# A nanobody against a PemK/MazF family toxin

The starting design is a nanobody (VHH) that rests all three of its complementarity-determining regions (CDRs) on a PemK/MazF family toxin from a type II toxin-antitoxin system of Methanomicrobiales. All structures and mutational effects described here are computed, not measured.

Target sequence: MCGRSTHTEGWRMTEPAQGSIILVDFSYSNQSQSKVRPALVVSNSRYNRISRDVIVMKITSRKPKMMAVGLTNADLSTGSLDHSSFVQADGIYALEKDLICDTIGIVNAAKMREIQNLVSELFSPDSE

Starting nanobody: QVQLVESGGGLVQAGGSLRLSCTASGYISSLYILAWYRQAPGKERELVAAILYSGGTKYADSVKGRFTISRDNTKNTVSLQMDSLKPEDTAVYYCNALKAGYDDYPPEEFWGQGTQVTVSS

This is the structural model for those sequences.
């Protein structure tokens, strides 16, 4: 549970939708401290339904050197963040669903398209 | 920096009800997980209830079915409705806010000063 307990029944979460901002609990210590941080779900609903993981991008408060996408509360359909943030579009990783403890917002379609365009460029083939 | 102020504590007879409220001085965004803890004399502080931004809740076994946590994100408040109170619920109750961290910043935790709840038989 998002930094509250290491030994009780966990929160039960439905699988998150693409565009969800989630809280992730990286509690690997035995007891006292956990790391709770936001991330953006970028995998689509088909993947999210069949996989035990979701694919996410890192959300940071500092501006990454490159592949940074600004994220403000105006970009959210629901929820709020304290300050302007950045999605690190090359900070992609698979995350076990069991580590998700809350859904705290949803990014709007326009911002999600901006992110997708950057990822598509990142993975574009080297030309010859 | 968030400051938390509890209210609603007091003396109540067993079987009675009490509602605790906690108001934050600053804006409470979706990054905050809110909770109530309590500490009885000679005991360690224990989690009573927690509530997620999405509305998900968790309760200590000793209060389940009797206490209800709620949050009002527009008023920056978290409340604890305590029904069917027992003498063993006597404690100082603390409001707690846990702010999710970023990269190099660990999660931040904020505490109120506490409010006394005394349940007499």
């Amino acid at each position: 549970m998002c930094g509250r307990s290491t030994h009780t029944e966990g929160w039960r979460m439905t699988e998150p939708a693409q565009g969800s901002i989630i809280l992730v609990d990286f509690s690997y210590s035995n007891q006292s401290q956990s790391k709770v941080r936001p991330a953006l779900v970028v995998s689509n609903s088909r993947y999210n339904r069949i996989s035990r993981d979701v694919i996410v991008m890192k959300i940071t408060s500092r501006k990454p050197k490159m592949m940074a996408v600004g994220l403000t509360n105006a970009d959210l359909s629901t929820g709020s963040l304290d300050h302007s943030s950045f999605v690190q579009a090359d900070g992609i990783y698979a995350l076990e669903k069991d580590l998700i403890c809350d859904t705290i917002g949803i990014v709007n379609a326009a911002k999600m398209r901006e992110i997708q365009n950057l990822v598509s460029e990142l993975f574009s083939p080297d030309s010859e | 920096q968030v400051q938390l102020v509890e209210s609603g504590g007091g003396l109540v007879q067993a079987g009675g009800s009490l509602r605790l409220s906690c108001t934050a001085s600053g804006y409470i965004s979706s990054l905050y997980i809110l909770a109530w803890y309590r500490q009885a004399p000679g005991k360690e502080r224990e989690l009573v209830a927690a509530i997620l931004y999405s509305g998900g809740t968790k309760y200590a076994d000793s209060v389940k079915g009797r206490f209800t946590i709620s949050r009002d994100n527009t008023k920056n408040t978290v409340s604890l409705q305590m029904d069917s109170l027992k003498p063993e619920d006597t404690a100082v109750y603390y409001c707690n806010a846990l702010k999710a961290g970023y990269d190099d910043y660990p999660p931040e935790e904020f505490w109120g000063q506490g409010t006394q709840v005394t349940v007499s038989s």

Numbering runs sequentially along each chain and follows no antibody scheme. CDR1 lies against the target loop around S80, L81 and D82, while CDR2 meets target W11, D102 and I104. CDR3 reaches across target V36, P38 and I59 to S61, with salt bridges to target R4, K58, R62 and D82. Each mutant is made from, and compared with, the best design so far, called the incumbent.

## Where CDR1 and CDR2 meet the target

S30Y+Y53M, spanning CDR1 and CDR2, is predicted to weaken binding. In the incumbent, binder S30 hydrogen-bonds to the backbone of target S80 and I104, while binder Y53 lies against target G79 and I104. The mutant cannot be placed reliably. Tyrosine may be too large for the serine's niche, and methionine may be a poor substitute for a flat ring, but the effects cannot be separated.

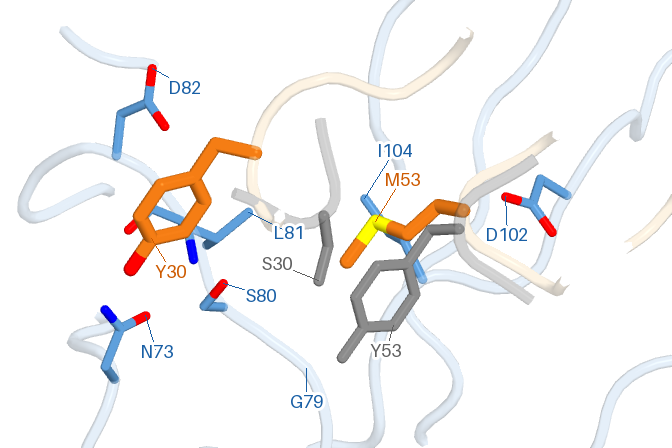
S30Y+Y53M is laid onto the earlier pose near target G79, S80 and I104, with old side chains gray, new ones orange and target residues blue. The close-ups each come from a single predicted structure, whose polar contacts are dashed; the text follows the consensus of the predictions, so the two can differ.

S54Q, in CDR2, also lowers predicted affinity. The serine donates a hydrogen bond to target D102, and with glutamine the model settles on no dependable arrangement. Both side chains are polar, so reach may be the issue: a longer donor could overshoot an acceptor that a short hydroxyl meets comfortably.

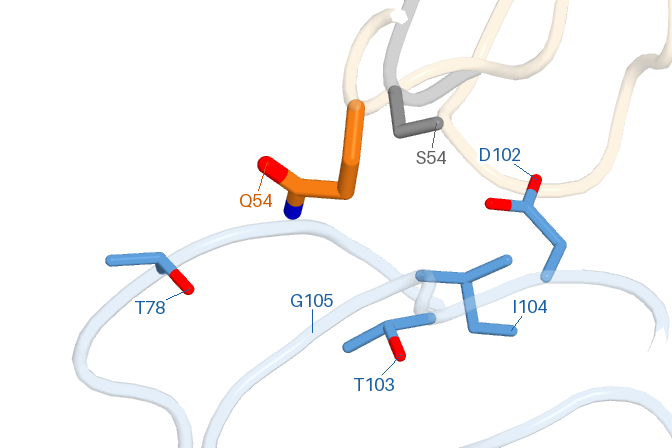
S54Q is shown beside target D102, T103 and I104.

With K58R, further along CDR2, the nanobody is less likely to bind, by the model. The binder's lysine rests against target W11, whereas the arginine mutant has no trustworthy pose. Charge is conserved, which suggests that the broad guanidinium group fits less well than the slender lysine. The starting design remains the incumbent.

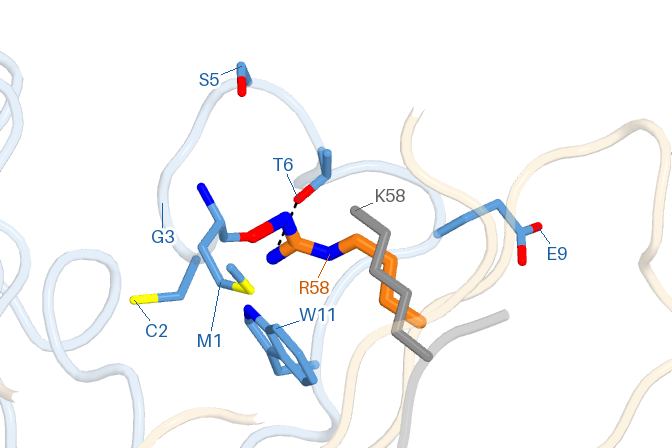
Binder K58R is shown with target T6, E9 and W11.

## CDR3 and CDR1 around target P38

Y102W, in CDR3, is predicted to strengthen binding and becomes the incumbent. The tyrosine contacts target P38, I59, T60 and S61 and hydrogen-bonds to S85; the tryptophan here keeps only P38. Next door, binder D103 gains hydrogen bonds to target S61, while binder S30 loses some of its contact with target S80. The larger ring may reseat CDR3 favorably, although its own contacts do not explain the gain.

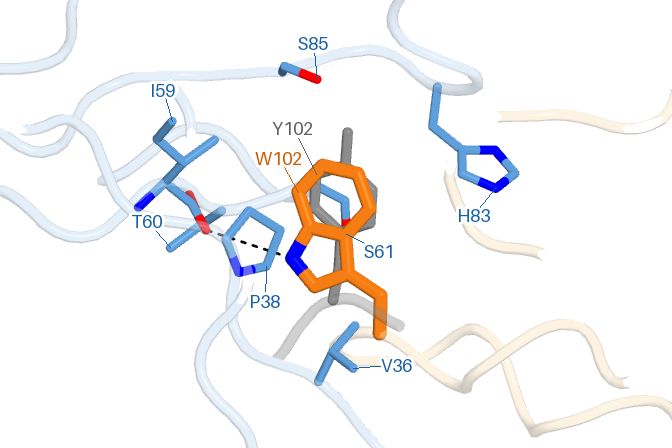
Y102W is shown among target P38, I59, T60, S61 and S85.

L31F, in CDR1, leaves predicted affinity about the same and is not carried forward. The leucine touches target D82, and phenylalanine extends this to the nonpolar L23, V36, P38 and I104. Such surroundings suit an aromatic ring, yet the wider contact brings no clear advantage in this background.

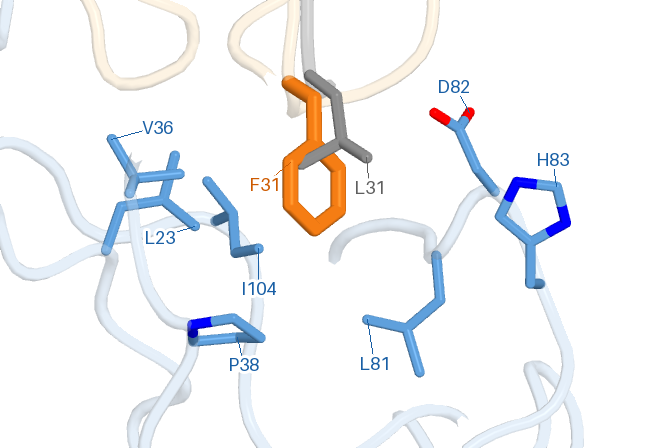
L31F is shown with target L23, V36, P38, D82 and I104.

## The outer edge of CDR2

Predicted affinity decreases with T57I. Threonine and isoleucine alike only graze target W11, so the contacts offer no explanation. Exchanging a hydroxyl for more hydrocarbon may affect the binder's own loop without burying any useful surface.

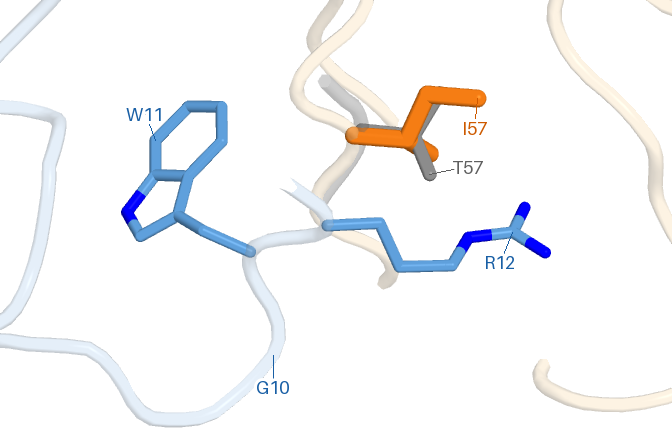
T57I is shown near target G10, W11 and R12, with the old binder laid onto the new pose.

Y59F likewise makes binding less likely, by the model. The tyrosine brushes target E9, and the phenylalanine is just as marginal against target T8. No interface hydrogen bond is seen to break, so any role for the missing hydroxyl is presumably indirect.

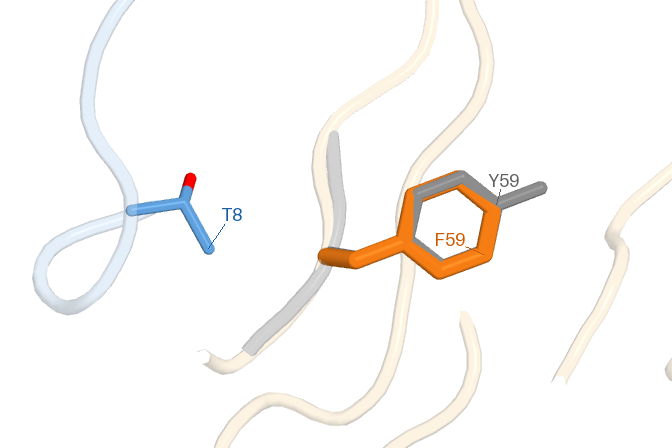
Y59F is shown near target T8, with the old binder laid onto the new pose.

## Along CDR3

G101L is predicted to weaken binding greatly. The glycine sits at the fringe of target V36, and the leucine mutant finds no convincing placement. Glycine permits close approaches and backbone angles that other residues resist, and CDR3 may need either property here.

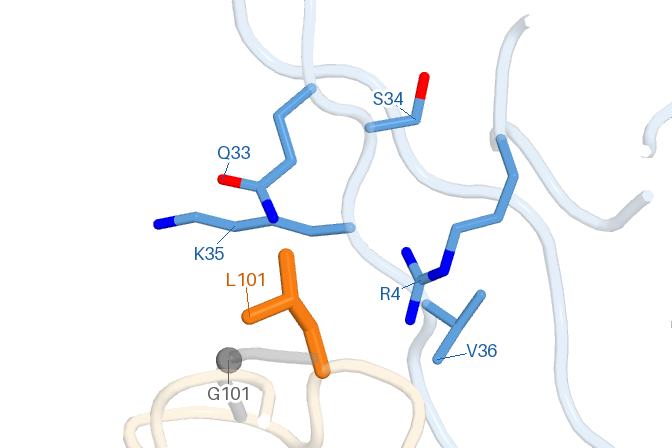
G101L is shown beside target S34, K35 and V36.

L98F+Y105H increases predicted affinity, and both mutations join Y102W in the incumbent. Binder L98 has no consistent partner, whereas phenylalanine lies against target G3 and R4, plausibly because a flat ring suits exposed backbone and an arginine side chain. Histidine at 105 keeps the tyrosine's contacts with target S61 and H83. In CDR1, S29 now rests on target L81 and D82, and S30 regains a backbone hydrogen bond with target S80. Position 98 changes more visibly, but neither mutation can be credited alone.

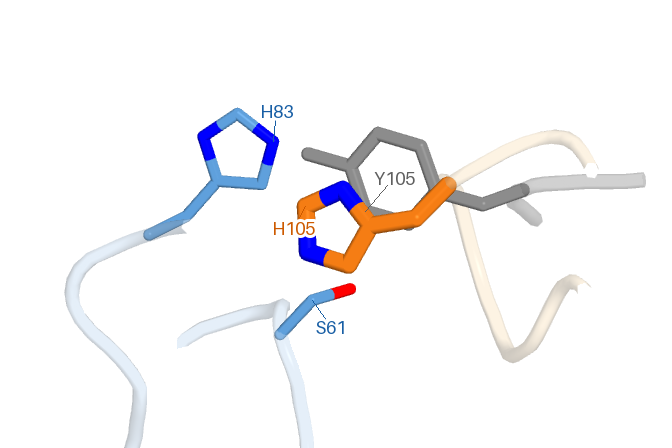
Y105H is shown with target S61 and H83.

## Packing near target W11, D82 and V36

L52I, in CDR2, makes no appreciable difference to predicted binding, so leucine stays. Isoleucine retains the contact with target D102 and adds M1 and W11. The site appears to accept either branching pattern in a hydrophobic side chain of this size.

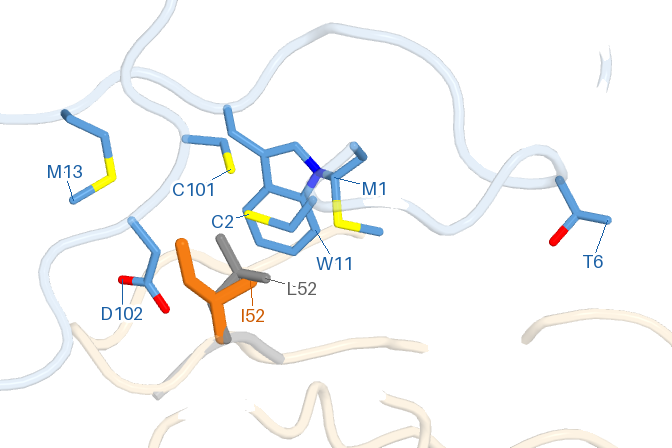
L52I is shown among target M1, W11 and D102.

S29T+G101F, in CDR1 and CDR3, is far less likely to bind, by the model. Threonine preserves the serine's hydrogen bond to target D82 and adds contact with S80. Phenylalanine, unlike the glycine, leans on target K35 and makes a backbone hydrogen bond with V36. Small gains appear elsewhere, but binder K99 loses its packing against target D82, and binder W102 no longer rests on target I59 and T60, as it does in the incumbent. Together with G101L, this suggests that bulk at 101 displaces CDR3, though a cost from S29T is not excluded.

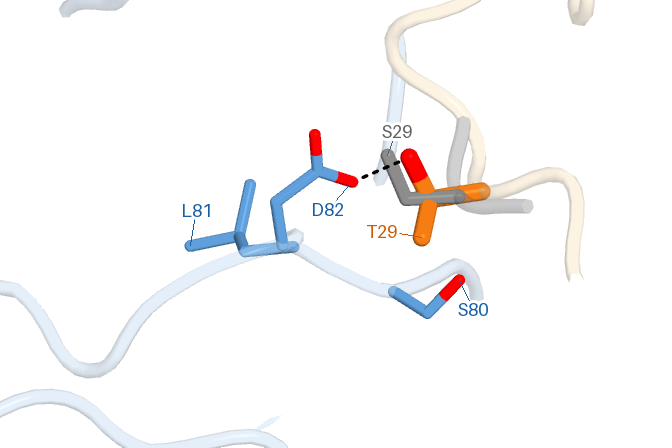
S29T is shown against target S80, L81 and D82.

## The nonpolar patch at target L23 and P38

The reversion W102Y is predicted to weaken binding. In the incumbent, tryptophan covers target P38, I59, T60 and S61. Tyrosine recovers the hydrogen bond to target S85 and touches H83 but gives up I59; among other shifts, binder L31 leaves target L23 and I104. The exchange favors tryptophan in both directions, suggesting that broad nonpolar coverage matters more here than the hydroxyl's bond.

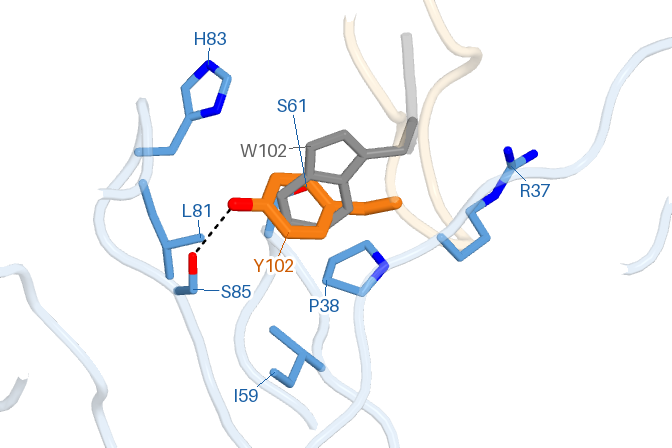
W102Y is shown with target P38, I59, S61, H83 and S85.

L31F, now made alongside F98 and H105, raises predicted affinity and enters the incumbent. Leucine contacts target L23, D82 and I104; phenylalanine keeps these and adds P38 and L81, although binder Y27 loses its hydrogen bond to target S80. The ring probably fills the nonpolar patch more completely. Since the same mutation is neutral without L98F+Y105H, its value seems to depend on how the neighboring loops are seated.

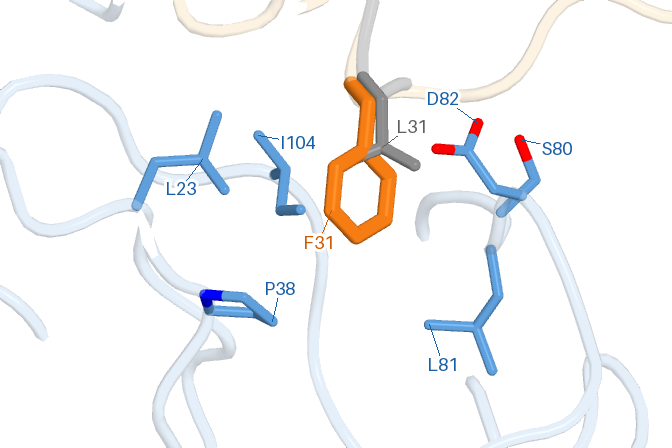
L31F is shown among target L23, P38, L81, D82 and I104.

## The polar rim and the target's N-terminus

With Y27F+D103N, predicted affinity falls. In CDR1, Y27 hydrogen-bonds to target N73 and the backbone of L81, whereas phenylalanine merely rests on S80 and L81. In CDR3, D103 forms a salt bridge with target R37 and engages both the side chain and backbone of S61; asparagine keeps only the backbone bond. Binder H105 gains a hydrogen bond to target S61, apparently too little compensation. Both mutations preserve shape while removing polar interactions, and either could be responsible.

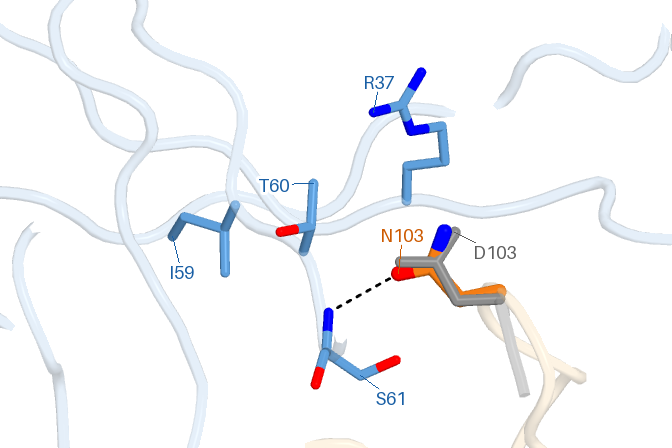
D103N is shown near target R37, T60 and S61.

G56N+F98W is about as likely to bind as the incumbent, by the model, and is not retained. Position 56 in CDR2 stays peripheral, skimming target W11 as glycine and R12 as asparagine. Tryptophan at 98 gives up the phenylalanine's contacts with target G3 and R4 and scarcely reaches C2. Binder W102 and H105 gain hydrogen bonds to target D82 and S61, respectively, while packing against S61 diminishes, so gains and losses may cancel.

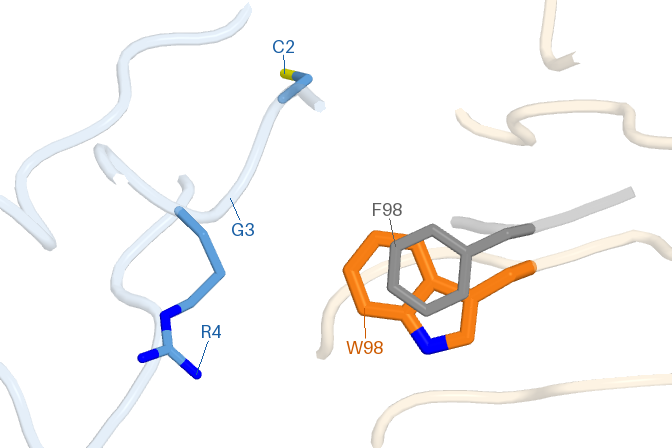
F98W is shown beside target C2, G3 and R4.

## The whole interface

The best design is L31F+L98F+Y102W+Y105H. It is predicted to bind far better than the starting nanobody, and its interface is modelled with confidence.

Final sequence: QVQLVESGGGLVQAGGSLRLSCTASGYISSFYILAWYRQAPGKERELVAAILYSGGTKYADSVKGRFTISRDNTKNTVSLQMDSLKPEDTAVYYCNAFKAGWDDHPPEEFWGQGTQVTVSS

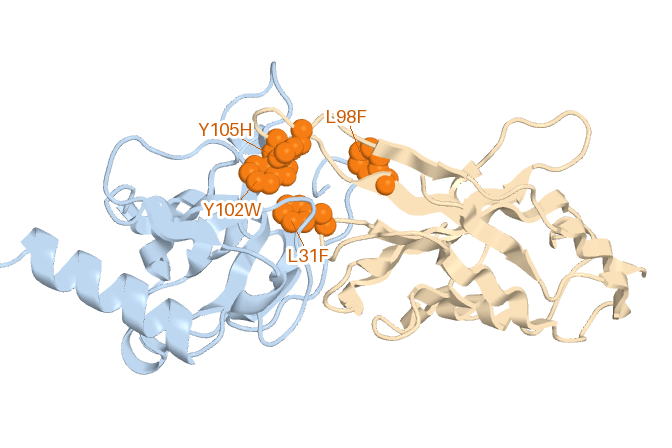
The final complex is shown with the target pale blue, the binder pale orange and the side chains of L31F+L98F+Y102W+Y105H as orange spheres.

The predictions favor aromatic side chains around target P38: tryptophan at binder position 102, extending over target I59 to S61, and phenylalanine at 31, reaching target L23, L81 and I104. The benefit of F31 appears in the company of binder F98 and H105, a pair that meets target G3 and R4 on one side and S61 and H83 on the other.

Around these rings, the favored design keeps well-matched polar groups. Binder serines 29, 30 and 54 hydrogen-bond to target D82, S80 and D102, respectively, and binder Y27 bonds to target N73. Acidic binder residues D103, D104 and E109 face target R37, R62 and R4, while binder K99 pairs with target D82.

Above all, the predictions favor keeping glycine at binder position 101 over a bulky replacement. They also argue against lengthening S54, exchanging binder K58 for arginine, and the pairs S30Y+Y53M and Y27F+D103N. Even at the edge of the interface, binder T57 and Y59 are preferred to their nonpolar counterparts.